Client: The target is a Roadblock/LAMTOR2 domain-containing protein from Archangiaceae.

Target sequence: MEAVRNICRDLVEGLEGGLACAVIDLRTTQLIGVYNKVTGKSTLHEAVVAGFAEMFRGPSVTRVEQLVRMQRGIPENGDYAFQEIQIVSRNNLHFASVLSQGRAALMLITSRSTRLEEGWRGVREHIPRIEAVLSTAH

Starting binder: RLEFFEEDGNTTRFRFLFDPGDPRISIYLYYNPKTDRWLIQIRDEDDDDDDEFEIEFRADDDEDDPDSEVIQDLILVFKNYLKLIQ

Co-folded model of the target and the binder:
Amino acid sequence: MEAVRNICRDLVEGLEGGLACAVIDLRTTQLIGVYNKVTGKSTLHEAVVAGFAEMFRGPSVTRVEQLVRMQRGIPENGDYAFQEIQIVSRNNLHFASVLSQGRAALMLITSRSTRLEEGWRGVREHIPRIEAVLSTAH
Amino acid sequence: RLEFFEEDGNTTRFRFLFDPGDPRISIYLYYNPKTDRWLIQIRDEDDDDDDEFEIEFRADDDEDDPDSEVIQDLILVFKNYLKLIQ
């Protein structure tokens, strides 16, 4: 959607080191909107997006969630507990957070020059805008 | 404790929020590409005392760790993702 792409662009362009941003539907693994500032190694395309969706909802992550609940004595409540992913790789930082009550996720890729706290602030500040668009666009 | 985490390594933090007001739980995955080793920590971010949960795997040979299968499957997901972005 164009409105989601514009919000992704605002996040990437307003952040030192911003490279790419996308919103994905976690049920279908489809892109709802994407902005890539540069073409290259940081480009968010369908395969990368699908890989991220697996890290939020895949069977391996679900089993880890169950292990954590068991170790902490936290009963199952029917909801997903997993909310955020932060990846620090050699070349890039990745920030991802669920939104729309866990039905979608916002992904942000930056260079290593982005401060972690600024990346998370950017993500968290843009979630309400995306949720507003998603609640009215369908 | 985090000596396994090197400047050239990869780090992933997975954060869980179980209920409003509950302690936040984070899972840190550290990868050292020079040694091909993984370190995994599960931490209670809101707990200031010494009762932190830590699961540490040094993946030289994980066949003998009976609790490692769940964690190894997660590590495989992360490895496959790293291949996609490189």

Consultant: All structures and binding effects here are computed predictions, not laboratory measurements.

Client: Binder Phe53, on strand 4, rests against target Arg72. Up, down or flat: how does F53L affect binding?

Consultant: Flat, as predicted, so the starting design stays the incumbent. Leucine only grazes target Gln71 and Arg72, suggesting that the ring's contact matters little.

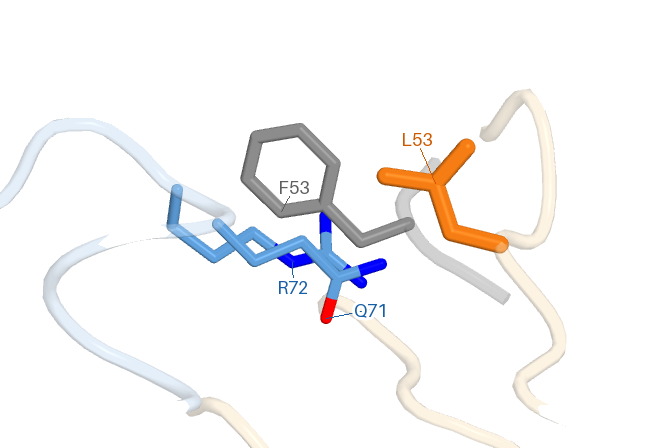
F53L beside target Gln71 and Arg72, with the old side chain gray, the new one orange and target residues blue. These views use one predicted model apiece and draw its polar contacts as dashes; the discussion ignores those that don't recur across predictions.

Client: Binder Glu6 has no steady contact, loop residue Gly9 brushes target Val88, and Thr12 on strand 1 meets target Ile87. Should I expect E6I+G9P+T12V to bind better or worse?

Consultant: Better; predicted binding improves, and this becomes the incumbent. Ile6 reaches target Leu116, Val12 keeps Ile87, and binder Asn10 gains a backbone hydrogen bond with target Val88. Added nonpolar contact and a loop stiffened by proline may help, though no replacement can be credited alone.

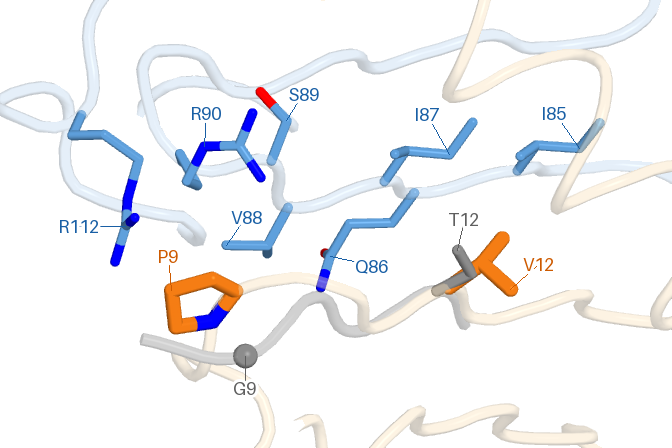
T12V and G9P near target Ile87, Val88, Ser89 and Arg90.

Client: Binder Arg13 pairs its backbone with target Gln86. On helix 2, Asp73 forms a salt bridge with target Arg63, and Leu74 touches target Val64. Does R13F+D73G+L74A favor or disfavor the complex?

Consultant: Disfavors it in the prediction, with no reliable placement of the binder. Glycine and alanine presumably give up the helix's salt bridge and nonpolar contact, and glycine may loosen the helix itself.

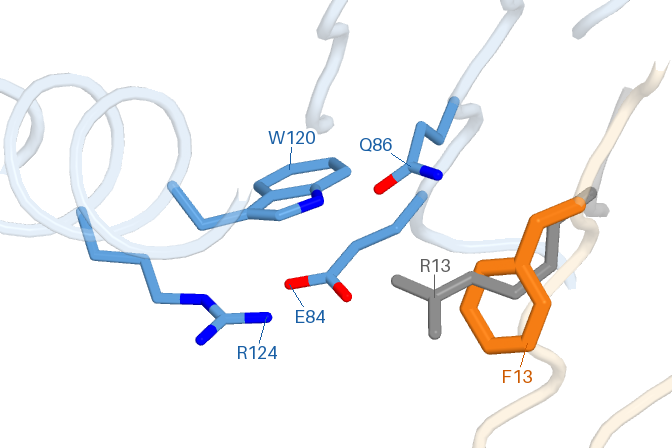
R13F near target Glu84, Gln86, Trp120 and Arg124.

Client: Binder Pro20, on strand 1, makes no lasting contact. What's the binding outcome of P20I?

Consultant: A predicted improvement, and the new incumbent. Ile20 settles against target Arg69 and Ile74, probably supplying nonpolar surface where proline fell short. The binder also shifts, so its Arg13 now pairs with target Val88.

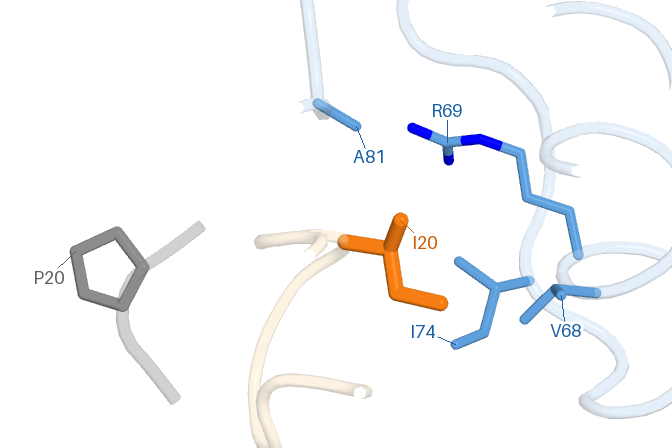
P20I near target Val68, Arg69, Ile74 and Ala81, with the old binder laid onto the new pose.

Client: Besides that pairing, binder Arg15 forms a salt bridge with target Glu84, while Ile42 skims target Val68, Gln71 and Arg72. Up, down or flat for R13P+R15V+I42L?

Consultant: Sharply down in the prediction. Leu42 meets target Val68 and Arg72, but the Glu84 bridge disappears. Proline, lacking a backbone NH, also suits a paired strand poorly, although a backbone bond to Val88 survives. Either could contribute.

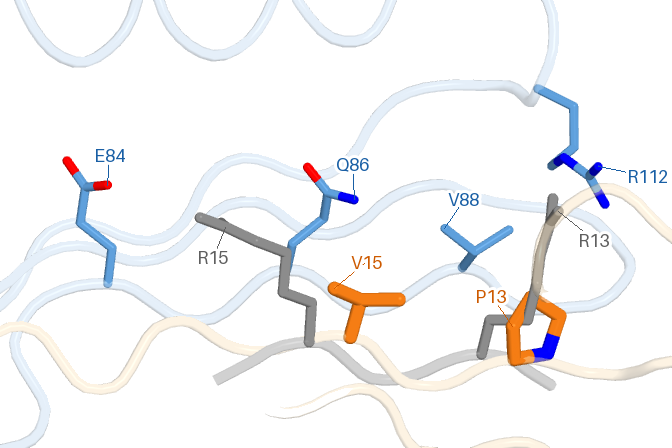
R13P and R15V near target Glu84, Gln86, Val88 and Arg112.

Client: Binder Val12 touches target Ser89, Val77 touches target Glu54 and Met55, and Phe78 also meets Met55. If I order V12A+V77Q+F78Y, should it bind better or worse?

Consultant: Far worse, by prediction, and no dependable pose emerges. Shrinking position 12 or adding a hydroxyl near the nonpolar Met55 might be costly, but the three effects can't be separated.

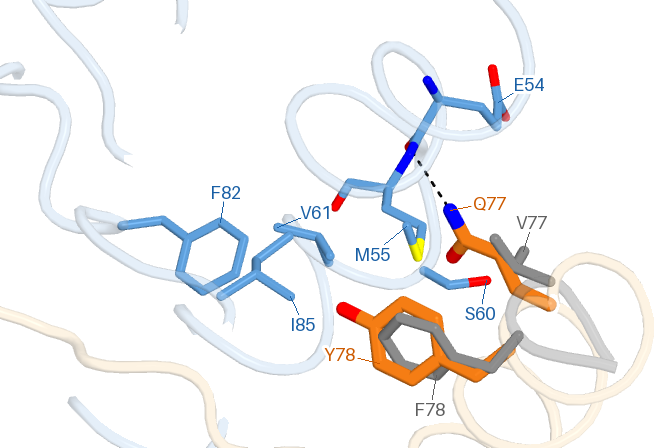
V77Q and F78Y near target Glu54, Met55, Ser60 and Val61.

Client: Binder Arg13 lies against target Val88, near the like-charged Arg112, and Phe53 now has no steady partner. Is complex formation favored by R13F+F53E?

Consultant: It's predicted to be disfavored. Phe13 keeps the Val88 contacts and Glu53 finds no partner, so the contacts offer little explanation. Removing the like charge isn't enough to help this pair.

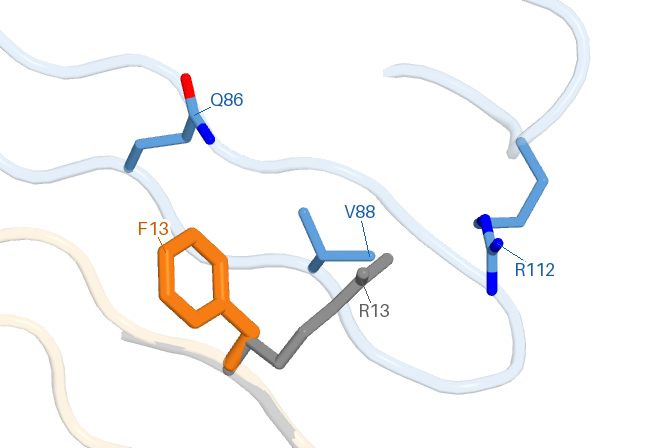
R13F near target Gln86, Val88 and Arg112.

Client: Binder Leu17 lies along target Gln83 and Glu84, Ile20 meets target Arg69 and Ile74, and Leu84 covers target Ala47 and Val48. What comes of L17G+I20L+L84M?

Consultant: No meaningful shift in predicted binding, so the incumbent stays. Gly17 retains the backbone hydrogen bonds, while Leu20 and Met84 keep their predecessors' partners. Position 17 seems to work mainly through its backbone.

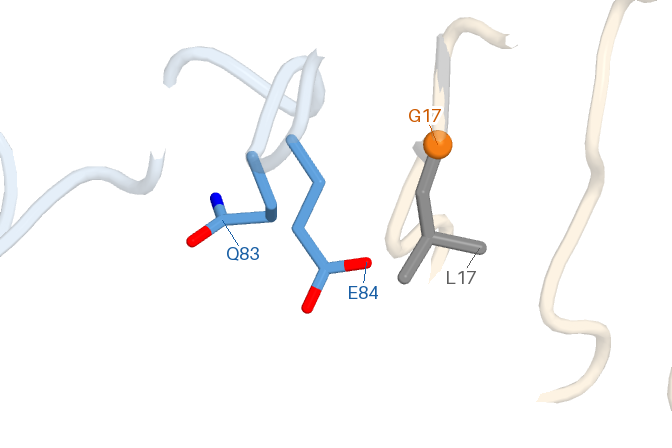
L17G beside target Gln83 and Glu84.

Client: Binder Val12 and Arg13 meet target Ser89 and Val88, and Ile85, ending helix 2, touches target Val48 and His94. Up, down or flat for V12L+R13L+I85K?

Consultant: Far down, with no trustworthy pose predicted. Lysine would bring a charge against a largely nonpolar patch, a plausible cost, though the strand replacements may share the blame.

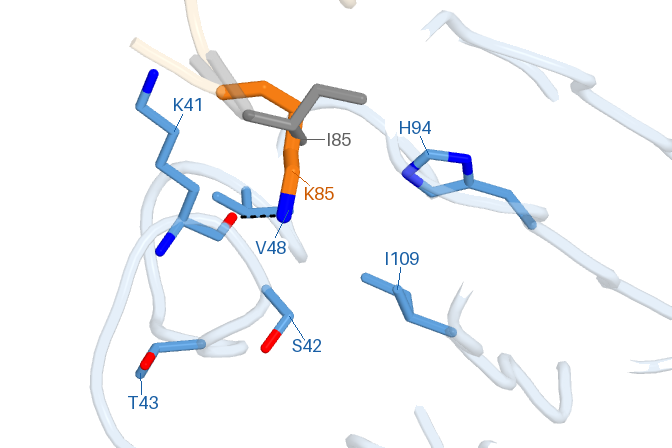
I85K near target Val48, His94 and Ile109.

Client: Binder Asp19 pairs its backbone with target Ala81, Asp73 bridges to target Arg63, and Gln86 brushes target Lys41. Would D19S+D73L+Q86L bind better or worse?

Consultant: Worse; predicted binding drops. Ser19 keeps the backbone bond, and Leu86 has no steady contact. Leu73 lies against target Ser60, Arg63 and Val64, but that may not repay the lost salt bridge.

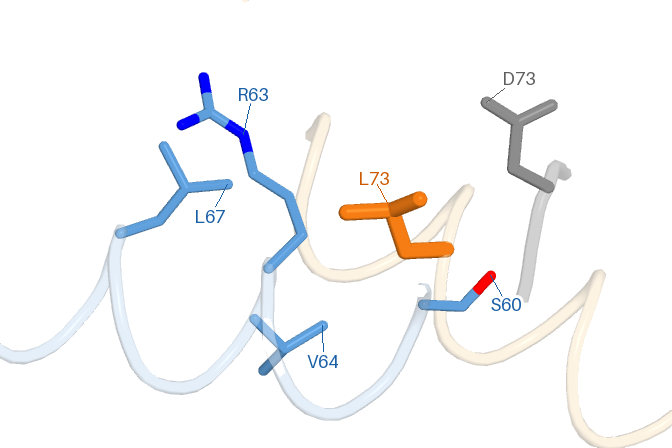
D73L near target Ser60, Arg63, Val64 and Leu67, with the old binder laid onto the new pose.

Client: Binder Asp19 also touches target Gln83, Phe57 has no regular partner, and Ile71 grazes target Val64. Does D19F+F57Y+I71F favor or disfavor the complex?

Consultant: Neither, in the model. Phe19 meets target Arg69 and Ala81, and Phe71 meets target Val64 and Leu67. However, position 19 loses its backbone bond and binder Arg15 its salt bridge, so gains and losses may cancel.

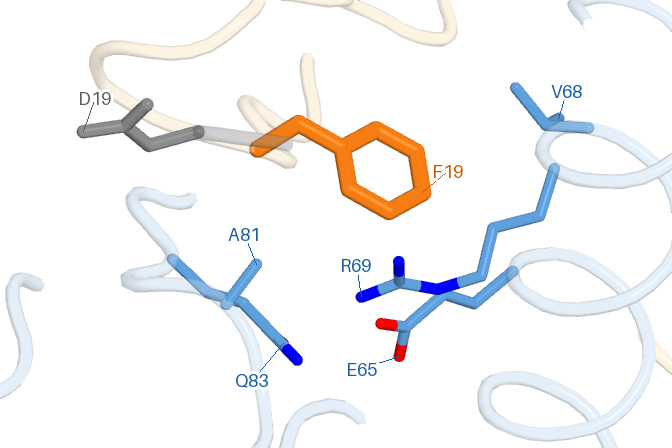
D19F near target Arg69, Ala81 and Gln83.

Client: Binder Pro66, in helix 2, has no steady target contact. What's the outcome of P66V?

Consultant: No meaningful predicted shift. Valine finds no partner either, as expected away from the interface.

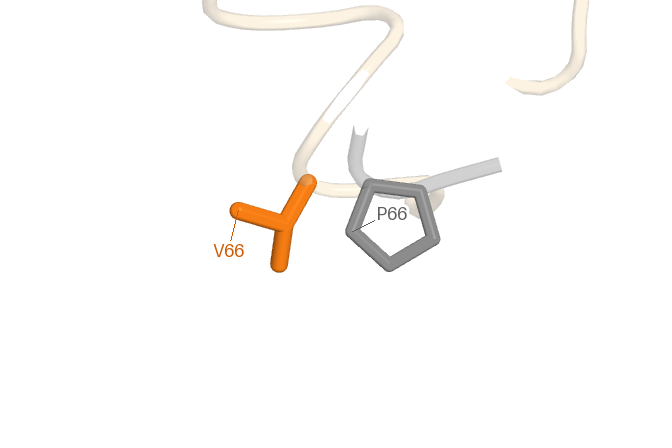
P66V, with no target residue close enough to be drawn.

Client: Binder Ile42, on strand 3, only skims target Val68, Gln71 and Arg72. Up, down or flat for I42K?

Consultant: Predicted flat. Lysine just brushes Gln71, so this position seems peripheral enough to tolerate a charge.

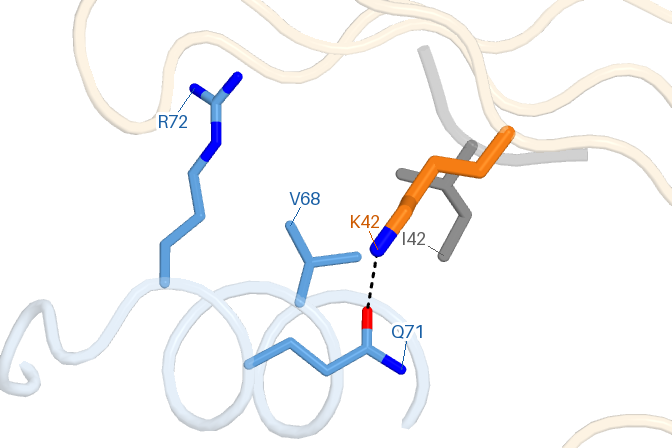
I42K near target Val68, Gln71 and Arg72.

Client: Binder Phe18 nestles among target Val61, Glu65, Ala81 and Phe82. Phe53 has no steady partner, and Leu84 covers target Ala47 and Val48. Is F18D+F53Y+L84M a better or worse one to order?

Consultant: Worse, by prediction. Asp18 loses those contacts, the binder shifts, and its Arg13 unpairs from target Val88. Met84 keeps its partners and Tyr53 grazes target Arg72, so the likeliest cause is a carboxylate at a mostly nonpolar site beside an acid.

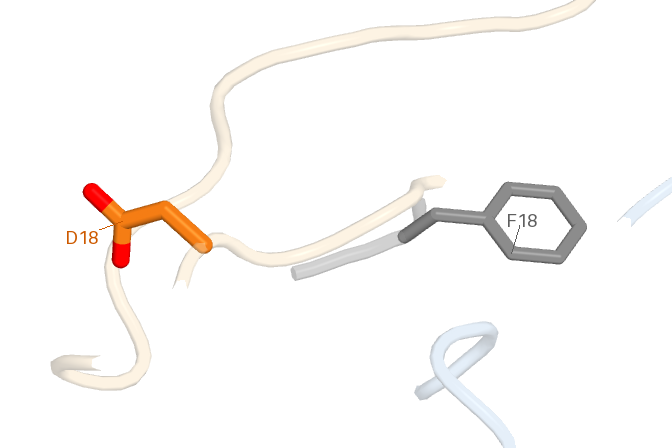
F18D, with the old binder laid onto the new pose and no target residue close enough to be drawn.

Client: Binder Asp73 bridges to target Arg63, and Phe78 leans on target Met55. Is complex formation favored or disfavored by D73E+F78L?

Consultant: Favored in the prediction, making this the incumbent. Both interactions persist, so the contacts don't explain the gain. Glutamate's longer reach and greater helix preference might help, as might leucine's fit.

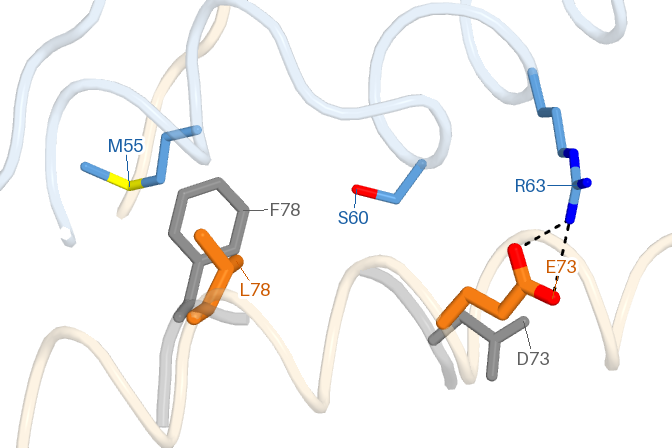
D73E and F78L near target Met55, Ser60 and Arg63.

Client: Binder Phe18 still sits by target Ala81 and Phe82, Ile42 skims target Val68, and Leu74 touches target Val64. What's the outcome of F18Y+I42M+L74R?

Consultant: A large predicted reduction, with no credible pose. Arg74 would put a charge against Val64, near the target's own Arg63, and Tyr18 would add a hydroxyl to a mostly nonpolar site. Either might be responsible.

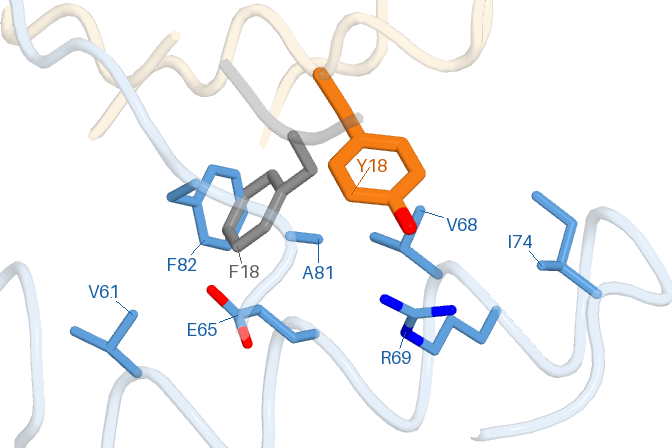
F18Y near target Val61, Glu65, Ala81 and Phe82.

Client: Binder Arg13 pairs with target Val88, while Val77 and Leu78 both touch target Met55. Up, down or flat for R13S+V77Q+L78Q?

Consultant: Computed to be flat, so the incumbent holds. Ser13 keeps the backbone pairing. Gln77 hydrogen-bonds to the backbone of target Glu54 and touches Met55 and Ser60, perhaps offsetting Gln78's fainter contact. V77Q alone therefore seems an unlikely cause of the drop with V12A+V77Q+F78Y.

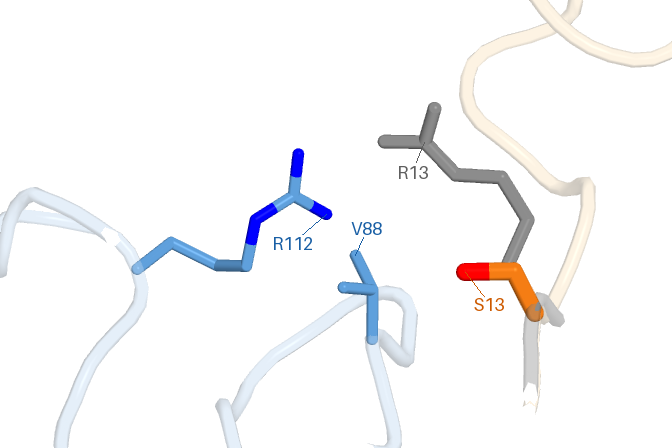
R13S beside target Val88 and Arg112.

Client: Binder Phe18 contacts target Val61, Glu65, Ala81 and Phe82, Asp19 meets target Ala81 and Gln83, and Pro23 on strand 2 has no steady partner. Should F18L+D19K+P23D bind better or worse?

Consultant: Better; predicted binding improves, and it becomes the incumbent. Leu18 holds Ala81 and Phe82, and Lys19 keeps its predecessor's contacts. Asp23 adds a salt bridge with target Arg72, which binder Ile25 now touches too. That bridge is an appealing explanation, but it isn't isolated.

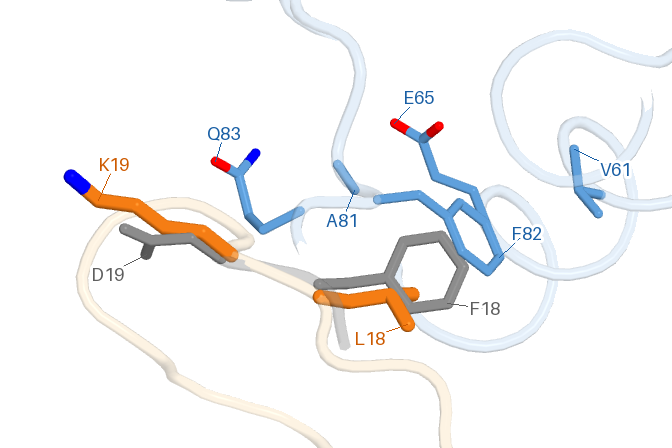
F18L and D19K near target Val61, Glu65, Ala81, Phe82 and Gln83.

Client: Binder Ile25 lies against target Val68 and Arg72, Glu73 bridges to target Arg63, and Ile85 touches target Val48 and His94. Does I25R+E73I+I85A favor or disfavor the complex?

Consultant: It's predicted to disfavor it strongly. Arg25 brings a like charge to Arg72, whose bridges with binder Asp23 and Asp44 vanish. Ile73 gives up its bridge, though binder Glu69 picks up Arg63, and Ala85 scarcely reaches its partners. These costs probably add up.

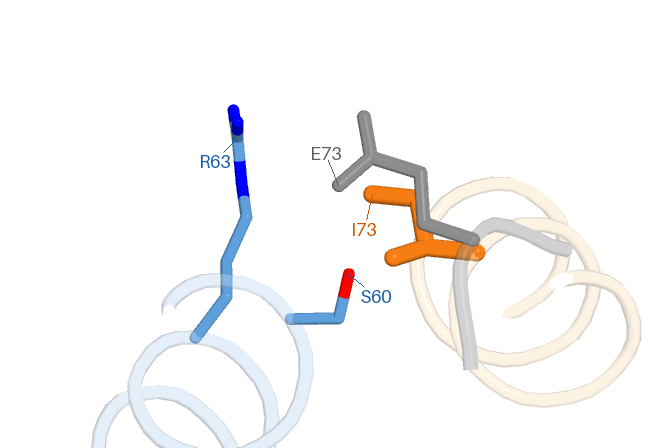
E73I near target Ser60 and Arg63.

Client: Which design is best overall?

Consultant: The one carrying E6I+G9P+T12V, P20I, D73E+F78L and F18L+D19K+P23D. It is predicted to bind far better than the start, with a confidently modelled interface.

Final sequence: RLEFFIEDPNTVRFRFLLKIGDDRISIYLYYNPKTDRWLIQIRDEDDDDDDEFEIEFRADDDEDDPDSEVIQELILVLKNYLKLIQ

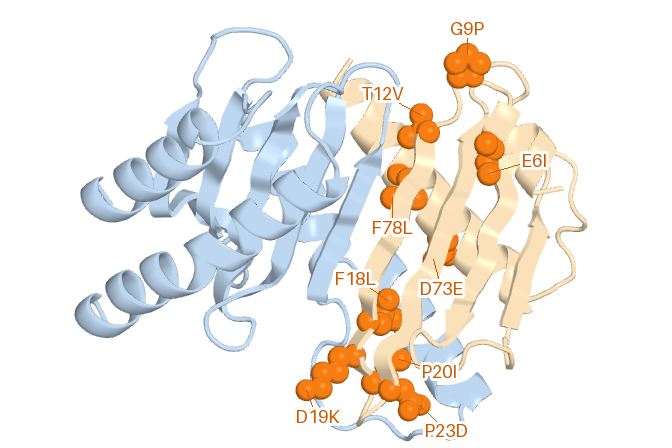
The final complex, target pale blue and binder pale orange, with side chains that differ from the start as orange spheres.

Client: So what does this target want from a binder?

Consultant: The predictions favor a strand whose backbone pairs, through binder positions 13, 15, 17 and 19, with the target from Val88 back to Ala81. Between those, Phe14, Phe16 and a nonpolar residue at 18 cover the target's hydrophobic surface. Isoleucine at 20, reaching target Arg69 and Ile74, is the only gain traced to a single replacement, and leucine appears to serve there too.

Along helix 2, they favor nonpolar side chains at binder 74, 84 and 85, with Leu78 on target Met55. Binder Tyr81, never replaced, sits among target Val48, Phe52, Met55 and Ile87 and hydrogen-bonds to His94. Complementary charges complete the interface: binder acids at 23 and 44 for target Arg72, an acid at 73 for target Arg63, and binder Arg15 for target Glu84.

They argue against charges at binder 18, 74 or 85, a positive residue at 25, proline or large hydrophobics at 13, and losing the acid at 73, although each warning comes from combined replacements. Binder positions 42, 53 and 66 seem to offer little leverage on predicted binding.